Designing an antibody against histone H1-like protein Hc1

A lysine stands on a helix of the target, histone H1-like protein Hc1 from Bacteroidales, with an isoleucine one turn behind it and a glutamate one turn ahead. Around it lies a mostly helical site where charged and nonpolar side chains mingle. The binder is an antibody Fv, made of heavy-chain and light-chain variable domains.

Target sequence: MDRRFIAKKEFNLNRFIIYKKKNMNELIAKIKELNEAFMSDAALQIEKGNKAAGTRARKASLELEKLMKEFRKASLEASK

Starting design: VH: EVQLQESGPSLVKPSQTLSLTCSVTGDSVERGKRSWIRKFPGNKLEYMGYIDSMGSTYYHPSLKSRISITRDTSKNQYYLQLNSVTTEDTATYYCASKQNYVWGAGTTVTVSS VL: DIVLTQSPATLSVTPGDSVSLSCRASQSIIIFLHWYQQKSHESPRLLIKYASTRMSGIPSRFSGSGSGTDFTLSINSVETEDFGMYFCQQDDTEPPTFGGGTKLEIK

Modelled complex:
């Protein structure tokens, strides 16, 4: 009977599952915030020709690109 | 750097229209979502609605056709209009910027005969 | 509308105590929960966004945790300037809604 060994394995698995959920939650919060800023600034460039908004939108788009790559990796890992 | 300040009457009679102004400094009024929020006596907060960068509005269903949120980009201001007020509309009114998480100091409006 | 229930309604403490404030949502809001502080005659101030991200300039004694429906704001070693009202707010689902608040008071 090896109940302590089994309990340790279940504890480690549960911690890994919790870590995966926390990572994906953090990614979607960052993505949501940046996407809202991106859409607002892009709209200002399109509708009003705002150059500063265009610069901010391009910066946000680069950050979103990085986060989308991270999300695809995290999403694939969660599917295993 | 970003500051919002509410202005308008402190006393409004029942059945009249409440009109408030939010003056924005340090940012363009067209950037992001520009909100109105009110706090009733007893500290209950209600999100009233917003106007976004595209000029689209969102209004809380309980305020339906009584509410209007507009803006004037030349003055860098946005506005709240609440029609047909009753004593239940007595509250402290705040303007707020969702993108910056910044609120004005609030203005207390009493609806009374 | 999503109902946010804050507890306790009032929390009376001595400076130096550590406290936890609870916010419970009527359905999952993932981590789209924010914590505000409002002192008398002041604008609300954002402390924590997205359940656990502390805003720039907020002292490290403030921290947030939770996801789904249960959220906590913790204050380690309360200071005299911390007394006031604390509100949680969700923006997962429109309309954004607020909790009823927790009053943190001396004594």

Every structure and binding effect here is a computational prediction, and none is measured. Residues are numbered sequentially along each chain, not by an antibody numbering scheme. The lysine is target Lys32, and the binder has its own position 32 in each chain.

Heavy-chain Arg31 forms a salt bridge with target Asp41 and lies against Leu44 and the like-charged Arg56, while light-chain Lys49, in the framework, pairs with target Glu33. Is a mutant with heavy-chain R31Q and light-chain K49R predicted to be beneficial, detrimental or neutral?

Result: Detrimental. The model cannot place this mutant reliably. Glutamine lacks the charge to pair with Asp41, a plausible cost, but either swap could be responsible.

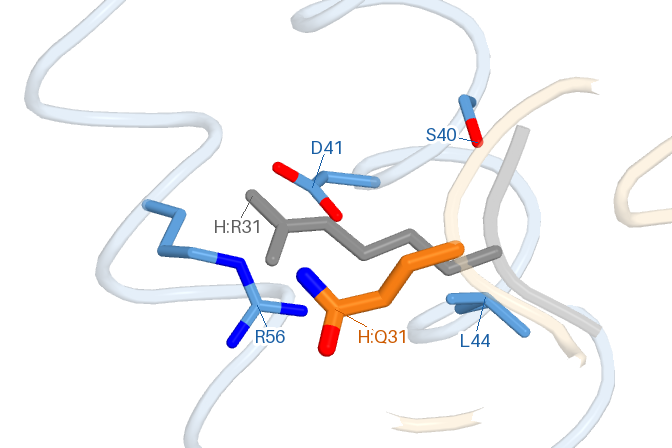
Heavy-chain R31Q near target Ser40, Asp41, Leu44 and Arg56, with the old side chain gray, the new one orange and target residues blue. Here and below, any dashes link polar atoms that lie close in one sampled model; a bond that most other predictions lack is treated as absent in the text.

Heavy-chain Glu30 rests on target Leu44 and forms a salt bridge with Lys48, and light-chain Ile31 touches target Asn25 and Ala29. With heavy-chain E30D and light-chain I31L, is the prediction a stronger binder, a weaker binder or no change?

Result: A weaker binder, with no dependable pose. Both swaps keep the chemistry and alter the shape, so reach or fit may be the trouble. The starting design stays in place.

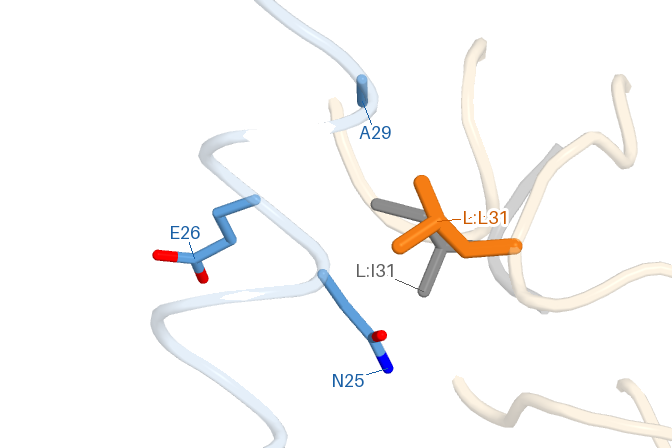
Light-chain I31L beside target Asn25, Glu26 and Ala29.

Heavy-chain Gln99 grazes target Glu36 and Ala37, while light-chain Phe32 lies against target Ile28 and Lys32. How does predicted binding shift, if at all, with heavy-chain Q99H and light-chain F32E?

Result: It shifts far downward, and the pose becomes uncertain. A charged glutamate seems a poor replacement for a ring resting on isoleucine, though the histidine may share the blame.

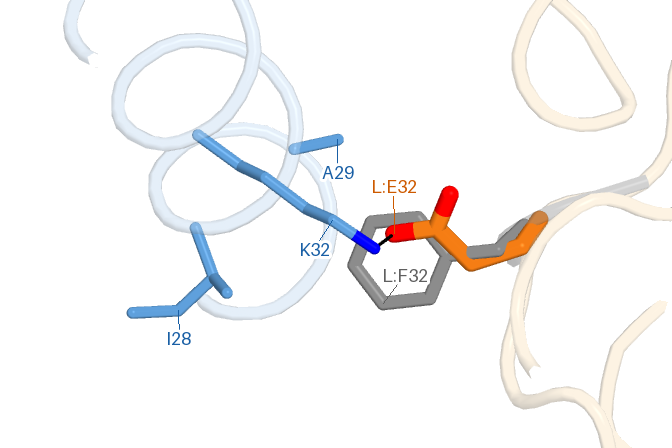
Light-chain F32E beside target Ile28, Ala29 and Lys32.

Heavy-chain Gly32 hydrogen-bonds through its backbone to target Ser40. True or false: with G32T, the mutant is predicted to bind less well than the best design so far?

Result: False; it is expected to bind about as well. Threonine only brushes Ser40, which suggests that the hydrogen bond is dispensable. With no gain, the swap is not kept.

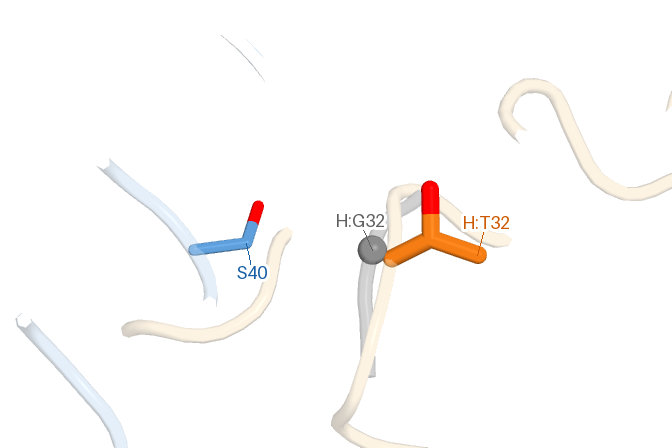
Heavy-chain G32T next to target Ser40.

Heavy-chain Ser53 sits against target Ser40, and heavy-chain Tyr101 lightly touches target Glu33. Which label does the prediction give S53D with Y101E: beneficial, detrimental or neutral?

Result: Strongly detrimental, with no reliable pose. Both swaps add negative charge near a stretch of target carrying Glu33, Glu36 and Asp41, so repulsion is a reasonable guess.

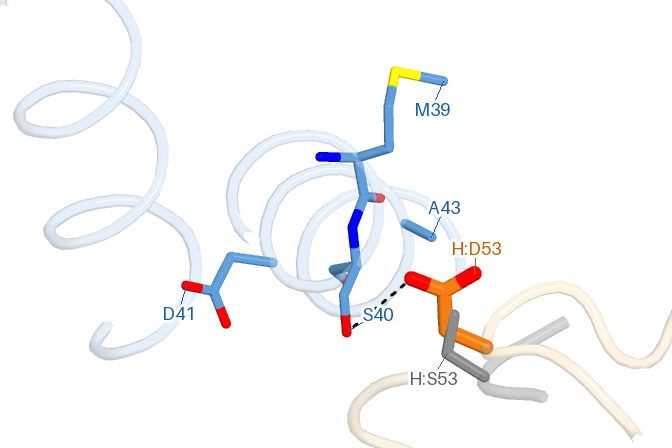
Heavy-chain S53D near target Met39, Ser40, Asp41 and Ala43.

Like heavy-chain Gly32 at target Ser40, light-chain Asp91 makes a backbone hydrogen bond, in its case to target Lys32. Where does the model sort heavy-chain G32L with light-chain D91F: stronger, weaker or unchanged binding?

Result: Weaker. No trustworthy pose emerges to show why. Two larger nonpolar side chains may sit badly at these polar contacts, but their effects cannot be separated.

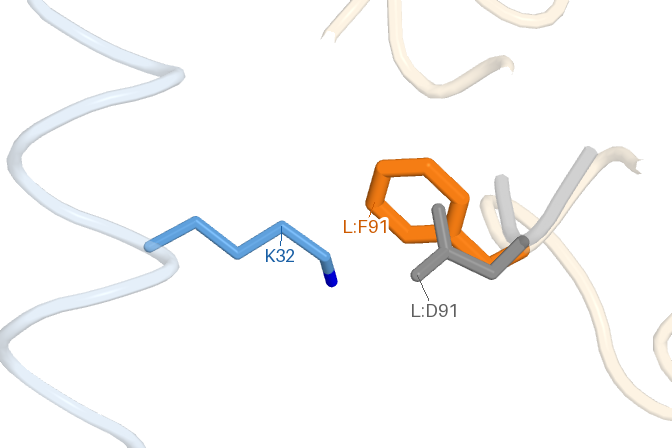
Light-chain D91F next to target Lys32.

Those two backbone bonds, to target Ser40 and Lys32, are still in place. Does predicted binding move with heavy-chain G32R and light-chain D91Y?

Result: It hardly moves, and neither swap is kept. The arginine lies on target Ala37 and forms a salt bridge with Asp41, while the tyrosine finds no lasting contact. Heavy-chain Glu30 loses its bridge to target Lys48, and light-chain Ile31 leaves target Ala29. Gains and losses may cancel, and bulk alone is evidently tolerable at these positions.

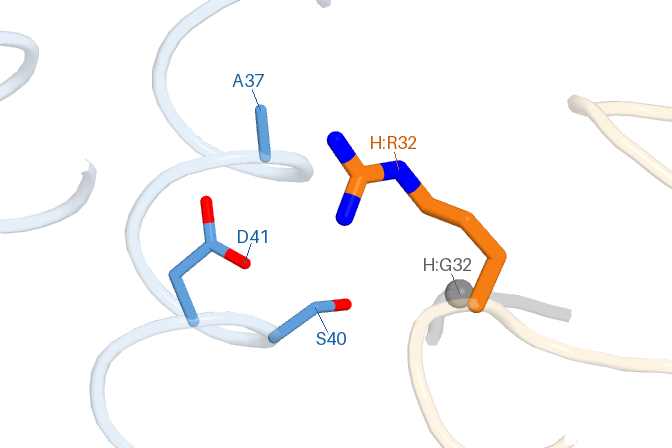
Heavy-chain G32R near target Ala37, Ser40 and Asp41.

Light-chain Ile31, in CDR-L1, touches target Asn25 and Ala29. True or false: I31V leaves the mutant with weaker predicted binding than the best design so far?

Result: False; it is predicted to bind better, and I31V is carried forward. Valine keeps the Asn25 contact and gives up Ala29, so added contact does not explain the gain. A smaller side chain with the same branching may let the loop settle more comfortably.

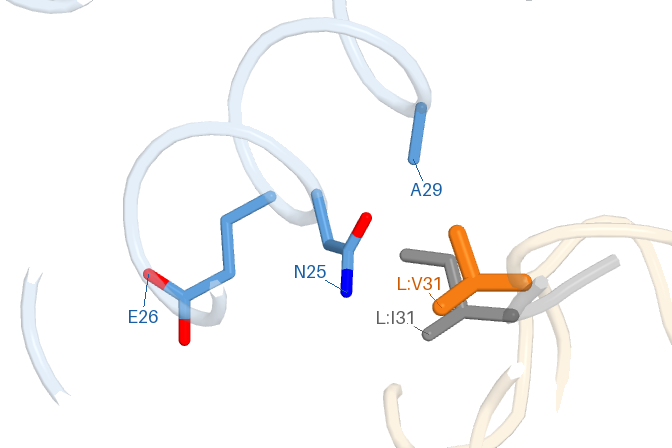
Light-chain I31V beside target Asn25, Glu26 and Ala29.

Heavy-chain Gly32 still bonds to target Ser40, and light-chain Phe32 covers target Ile28 and Lys32. Is heavy-chain G32N with light-chain F32L modelled as beneficial, detrimental or neutral?

Result: Strongly detrimental. Asparagine makes no steady contact, and leucine touches only Lys32. Light-chain Ile30 also leaves target Ile28, heavy-chain Glu30 loses its bridge to target Lys48, and heavy-chain Tyr101 loses a hydrogen bond to target Glu33. Heavy-chain Gln99 gains hydrogen bonds to target Ser40 and the Glu36 backbone, but light-chain Asp91 nears that glutamate's like charge. Uncovering Ile28 may be costly, although neither swap is isolated.

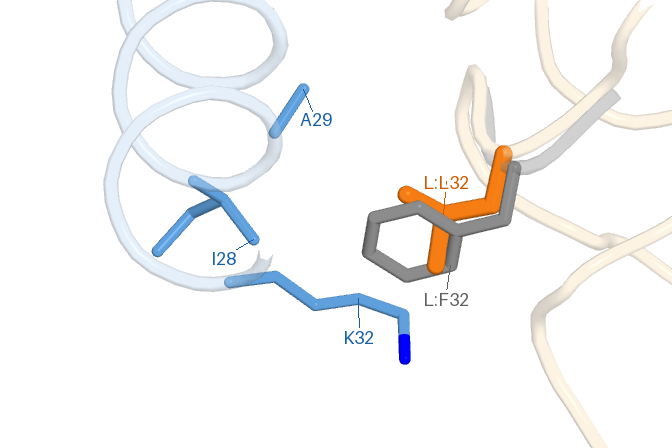
Light-chain F32L beside target Ile28, Ala29 and Lys32.

Light-chain Asp92, in CDR-L3, has no lasting contact with the target. Does D92S give a stronger predicted binder, a weaker one or no change?

Result: Essentially no change, so aspartate stays. Serine also makes no steady contact. Heavy-chain Lys98 now sits near the like-charged target Lys32, at no apparent net cost.

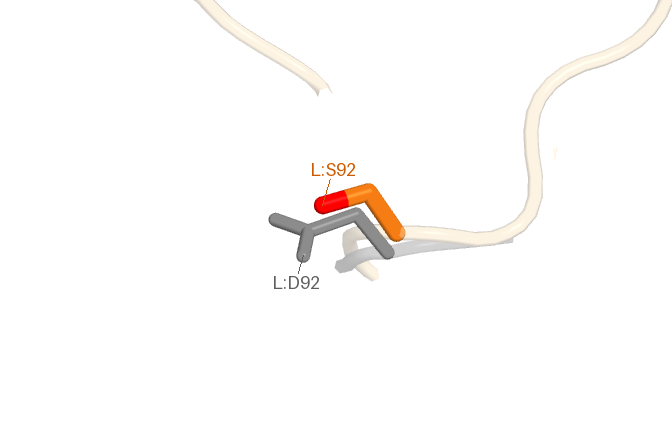
Light-chain D92S, with no target residue close enough to be drawn.

Heavy-chain Met54, in CDR-H2, just reaches target Ala43 in the best design so far. Which way, if any, does computed binding shift with M54L?

Result: It stays about level, and the swap is not kept. Leucine lies against both Ala43 and Glu47, but extra contact at this edge of the site seems to count for little.

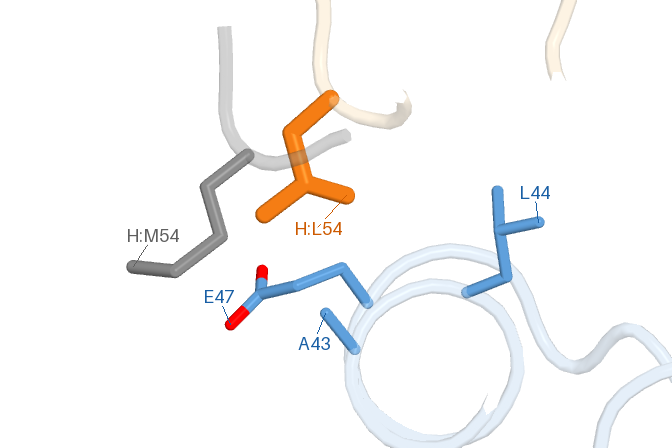
Heavy-chain M54L near target Ala43, Leu44 and Glu47.

Neither heavy-chain Ser28 nor heavy-chain Tyr58 holds a steady contact with the target. True or false: with S28D and Y58V, the mutant is expected to fall behind the best design so far?

Result: False; predicted binding improves, and both swaps are carried forward. Aspartate grazes target Asn50, in a loop, and valine makes no lasting contact. Light-chain Ile30 slips off target Ile28, and light-chain Asp91 comes near the like-charged target Glu36. These contacts do not explain the gain, and neither swap can claim it alone.

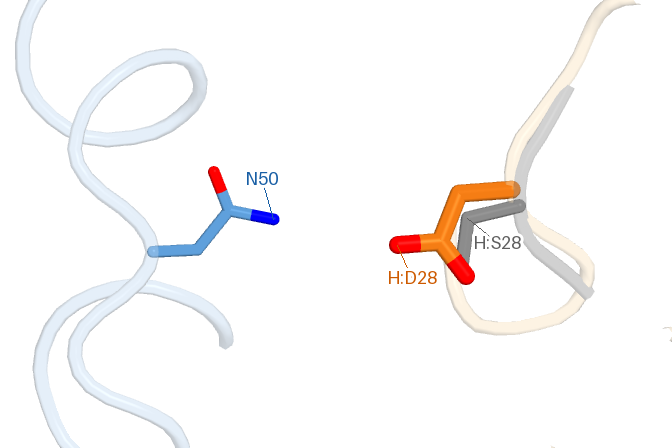
Heavy-chain S28D near target Asn50.

Light-chain Phe32 continues to rest on target Ile28 and Lys32. On its own, is F32R predicted to be beneficial, detrimental or neutral?

Result: Strongly detrimental. Arginine loses Ile28 and puts a positive charge against Lys32. Light-chain Ile30 and Ser52 pick up contacts with target Asn25 and Glu26, respectively, but heavy-chain Arg31 loses its bridge to target Asp41, and heavy-chain Gly32 and Ser53 leave target Ser40. Lost packing and repulsion together probably unsettle the wider interface.

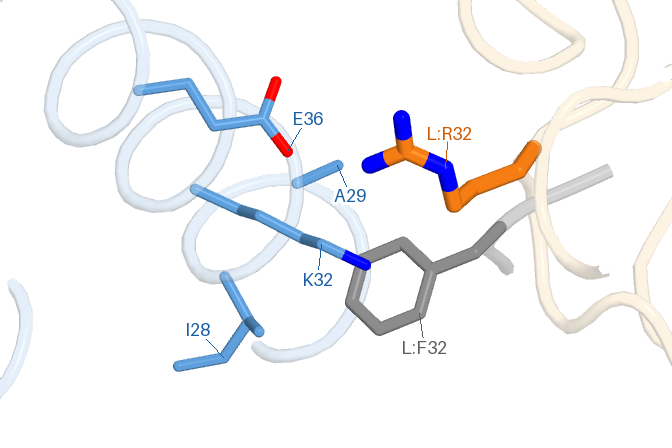
Light-chain F32R near target Ile28, Ala29, Lys32 and Glu36.

Light-chain Val31 touches target Asn25, and light-chain Asp91 bonds through its backbone to target Lys32 while lying near Glu36. Do V31T and D91N sort as stronger, weaker or unchanged in predicted binding?

Result: Weaker. The Asn25 contact and the backbone bond both survive, and the like-charge pairing with Glu36 disappears, but heavy-chain Ser53 comes off target Ser40. The local contacts offer no clear reason for the decline.

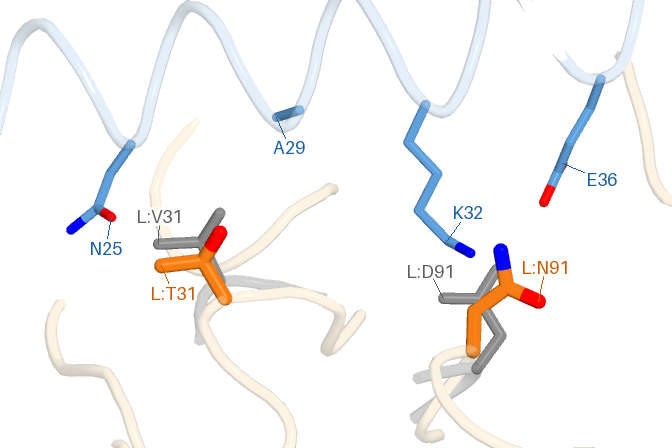
Light-chain D91N and V31T near target Asn25, Ala29, Lys32 and Glu36.

Light-chain Phe32 spans target Ile28 and Lys32, and light-chain Asp92 now brushes that lysine. What happens to predicted binding with F32D and D92F?

Result: It shifts downward. The new aspartate touches Lys32 and forms a salt bridge with it but misses Ile28, and the new phenylalanine only skims the lysine. Every mutant lacking Phe32 fares worse, suggesting that neither a charge nor a smaller nonpolar group replaces the ring, though only F32R is tested alone.

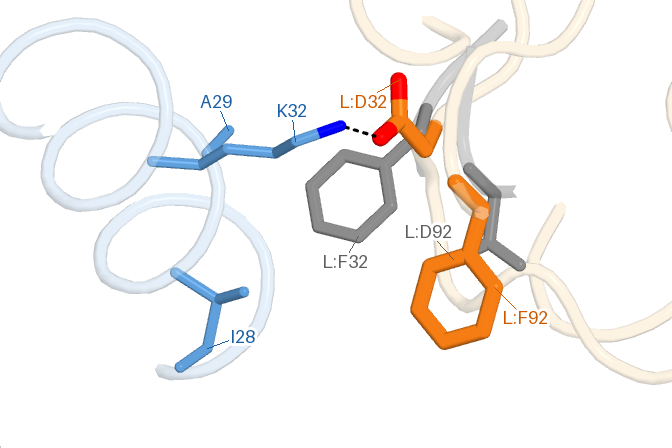
Light-chain F32D and D92F near target Ile28, Ala29 and Lys32.

Heavy-chain Gln99 now lies against target Ala37, while light-chain Pro96 has no steady target contact. True or false: heavy-chain Q99L with light-chain P96Y lowers predicted binding?

Result: False; it is expected to bind better, and both swaps are carried forward. Leucine covers target Glu36 as well as Ala37, while heavy-chain Ser53 loses a contact with target Leu44. A nonpolar side chain may suit the alanine and the glutamate's carbon stem. Tyrosine makes no lasting target contact but could help indirectly, so the credit remains with the pair.

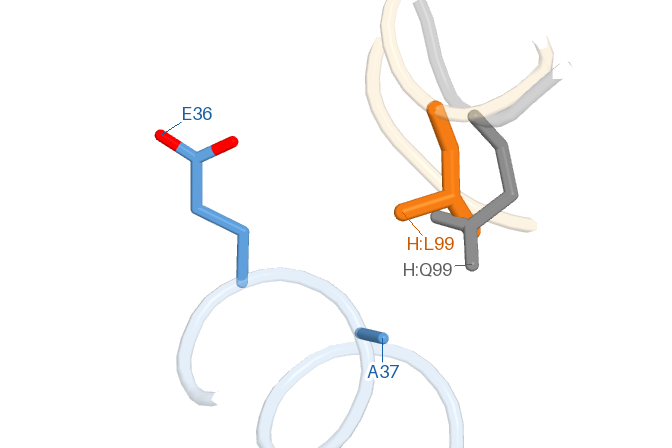
Heavy-chain Q99L against target Glu36 and Ala37.

Heavy-chain Glu30 touches target Leu44 and pairs with Lys48, and heavy-chain Leu99 covers target Glu36 and Ala37. Is E30D with L99M computed to be beneficial, detrimental or neutral?

Result: Neutral, and neither swap is kept. Aspartate preserves both contacts, while methionine keeps only Ala37. The shorter acid seems tolerable, hinting that light-chain I31L was the problem in the earlier E30D mutant, although the backgrounds differ.

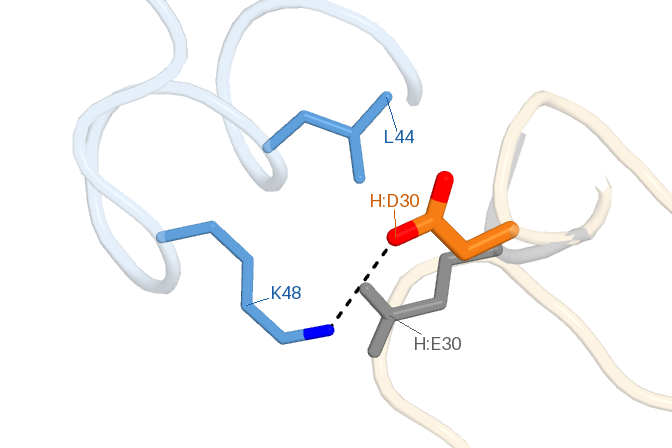
Heavy-chain E30D near target Leu44 and Lys48.

The best design overall carries heavy-chain S28D, Y58V and Q99L with light-chain I31V and P96Y. It is predicted to bind far better than the start, with moderate confidence in the modelled interface.

Final design: VH: EVQLQESGPSLVKPSQTLSLTCSVTGDDVERGKRSWIRKFPGNKLEYMGYIDSMGSTVYHPSLKSRISITRDTSKNQYYLQLNSVTTEDTATYYCASKLNYVWGAGTTVTVSS VL: DIVLTQSPATLSVTPGDSVSLSCRASQSIIVFLHWYQQKSHESPRLLIKYASTRMSGIPSRFSGSGSGTDFTLSINSVETEDFGMYFCQQDDTEPYTFGGGTKLEIK

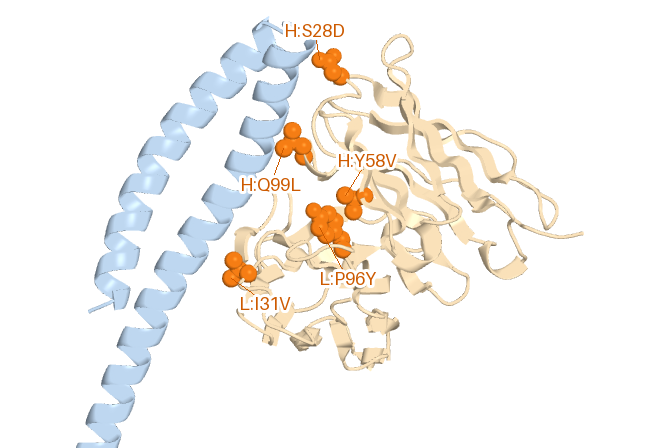
The whole final complex, with the target pale blue, the binder pale orange and side chains that differ from the start as orange spheres.

What does this target want from a binder? The predictions most clearly favor phenylalanine at light-chain 32, lying across target Ile28 and Lys32, with a compact valine at light-chain 31 against target Asn25. They also favor a nonpolar side chain at heavy-chain 99, over target Ala37, though that evidence comes from paired swaps.

The favored design matches charges along the site: heavy-chain Glu30 with target Lys48, heavy-chain Arg31 with target Asp41, heavy-chain Lys98 with target Glu36, and light-chain Lys49 with target Glu33. Light-chain Tyr50 lies over target Ala29, Lys32 and Glu33, heavy-chain Tyr101 hydrogen-bonds to that glutamate, and the small heavy-chain Gly32 and Ser53 meet target Ser40. Heavy-chain Lys98 and light-chain Tyr50 are never varied, so their importance rests on the modelled structure alone.

The predictions argue against replacing the light-chain Phe32 ring, above all with a positive charge, and against placing acids at heavy-chain 53 and 101 together. An extra contact or salt bridge does not by itself improve predicted binding, especially when contacts elsewhere are lost.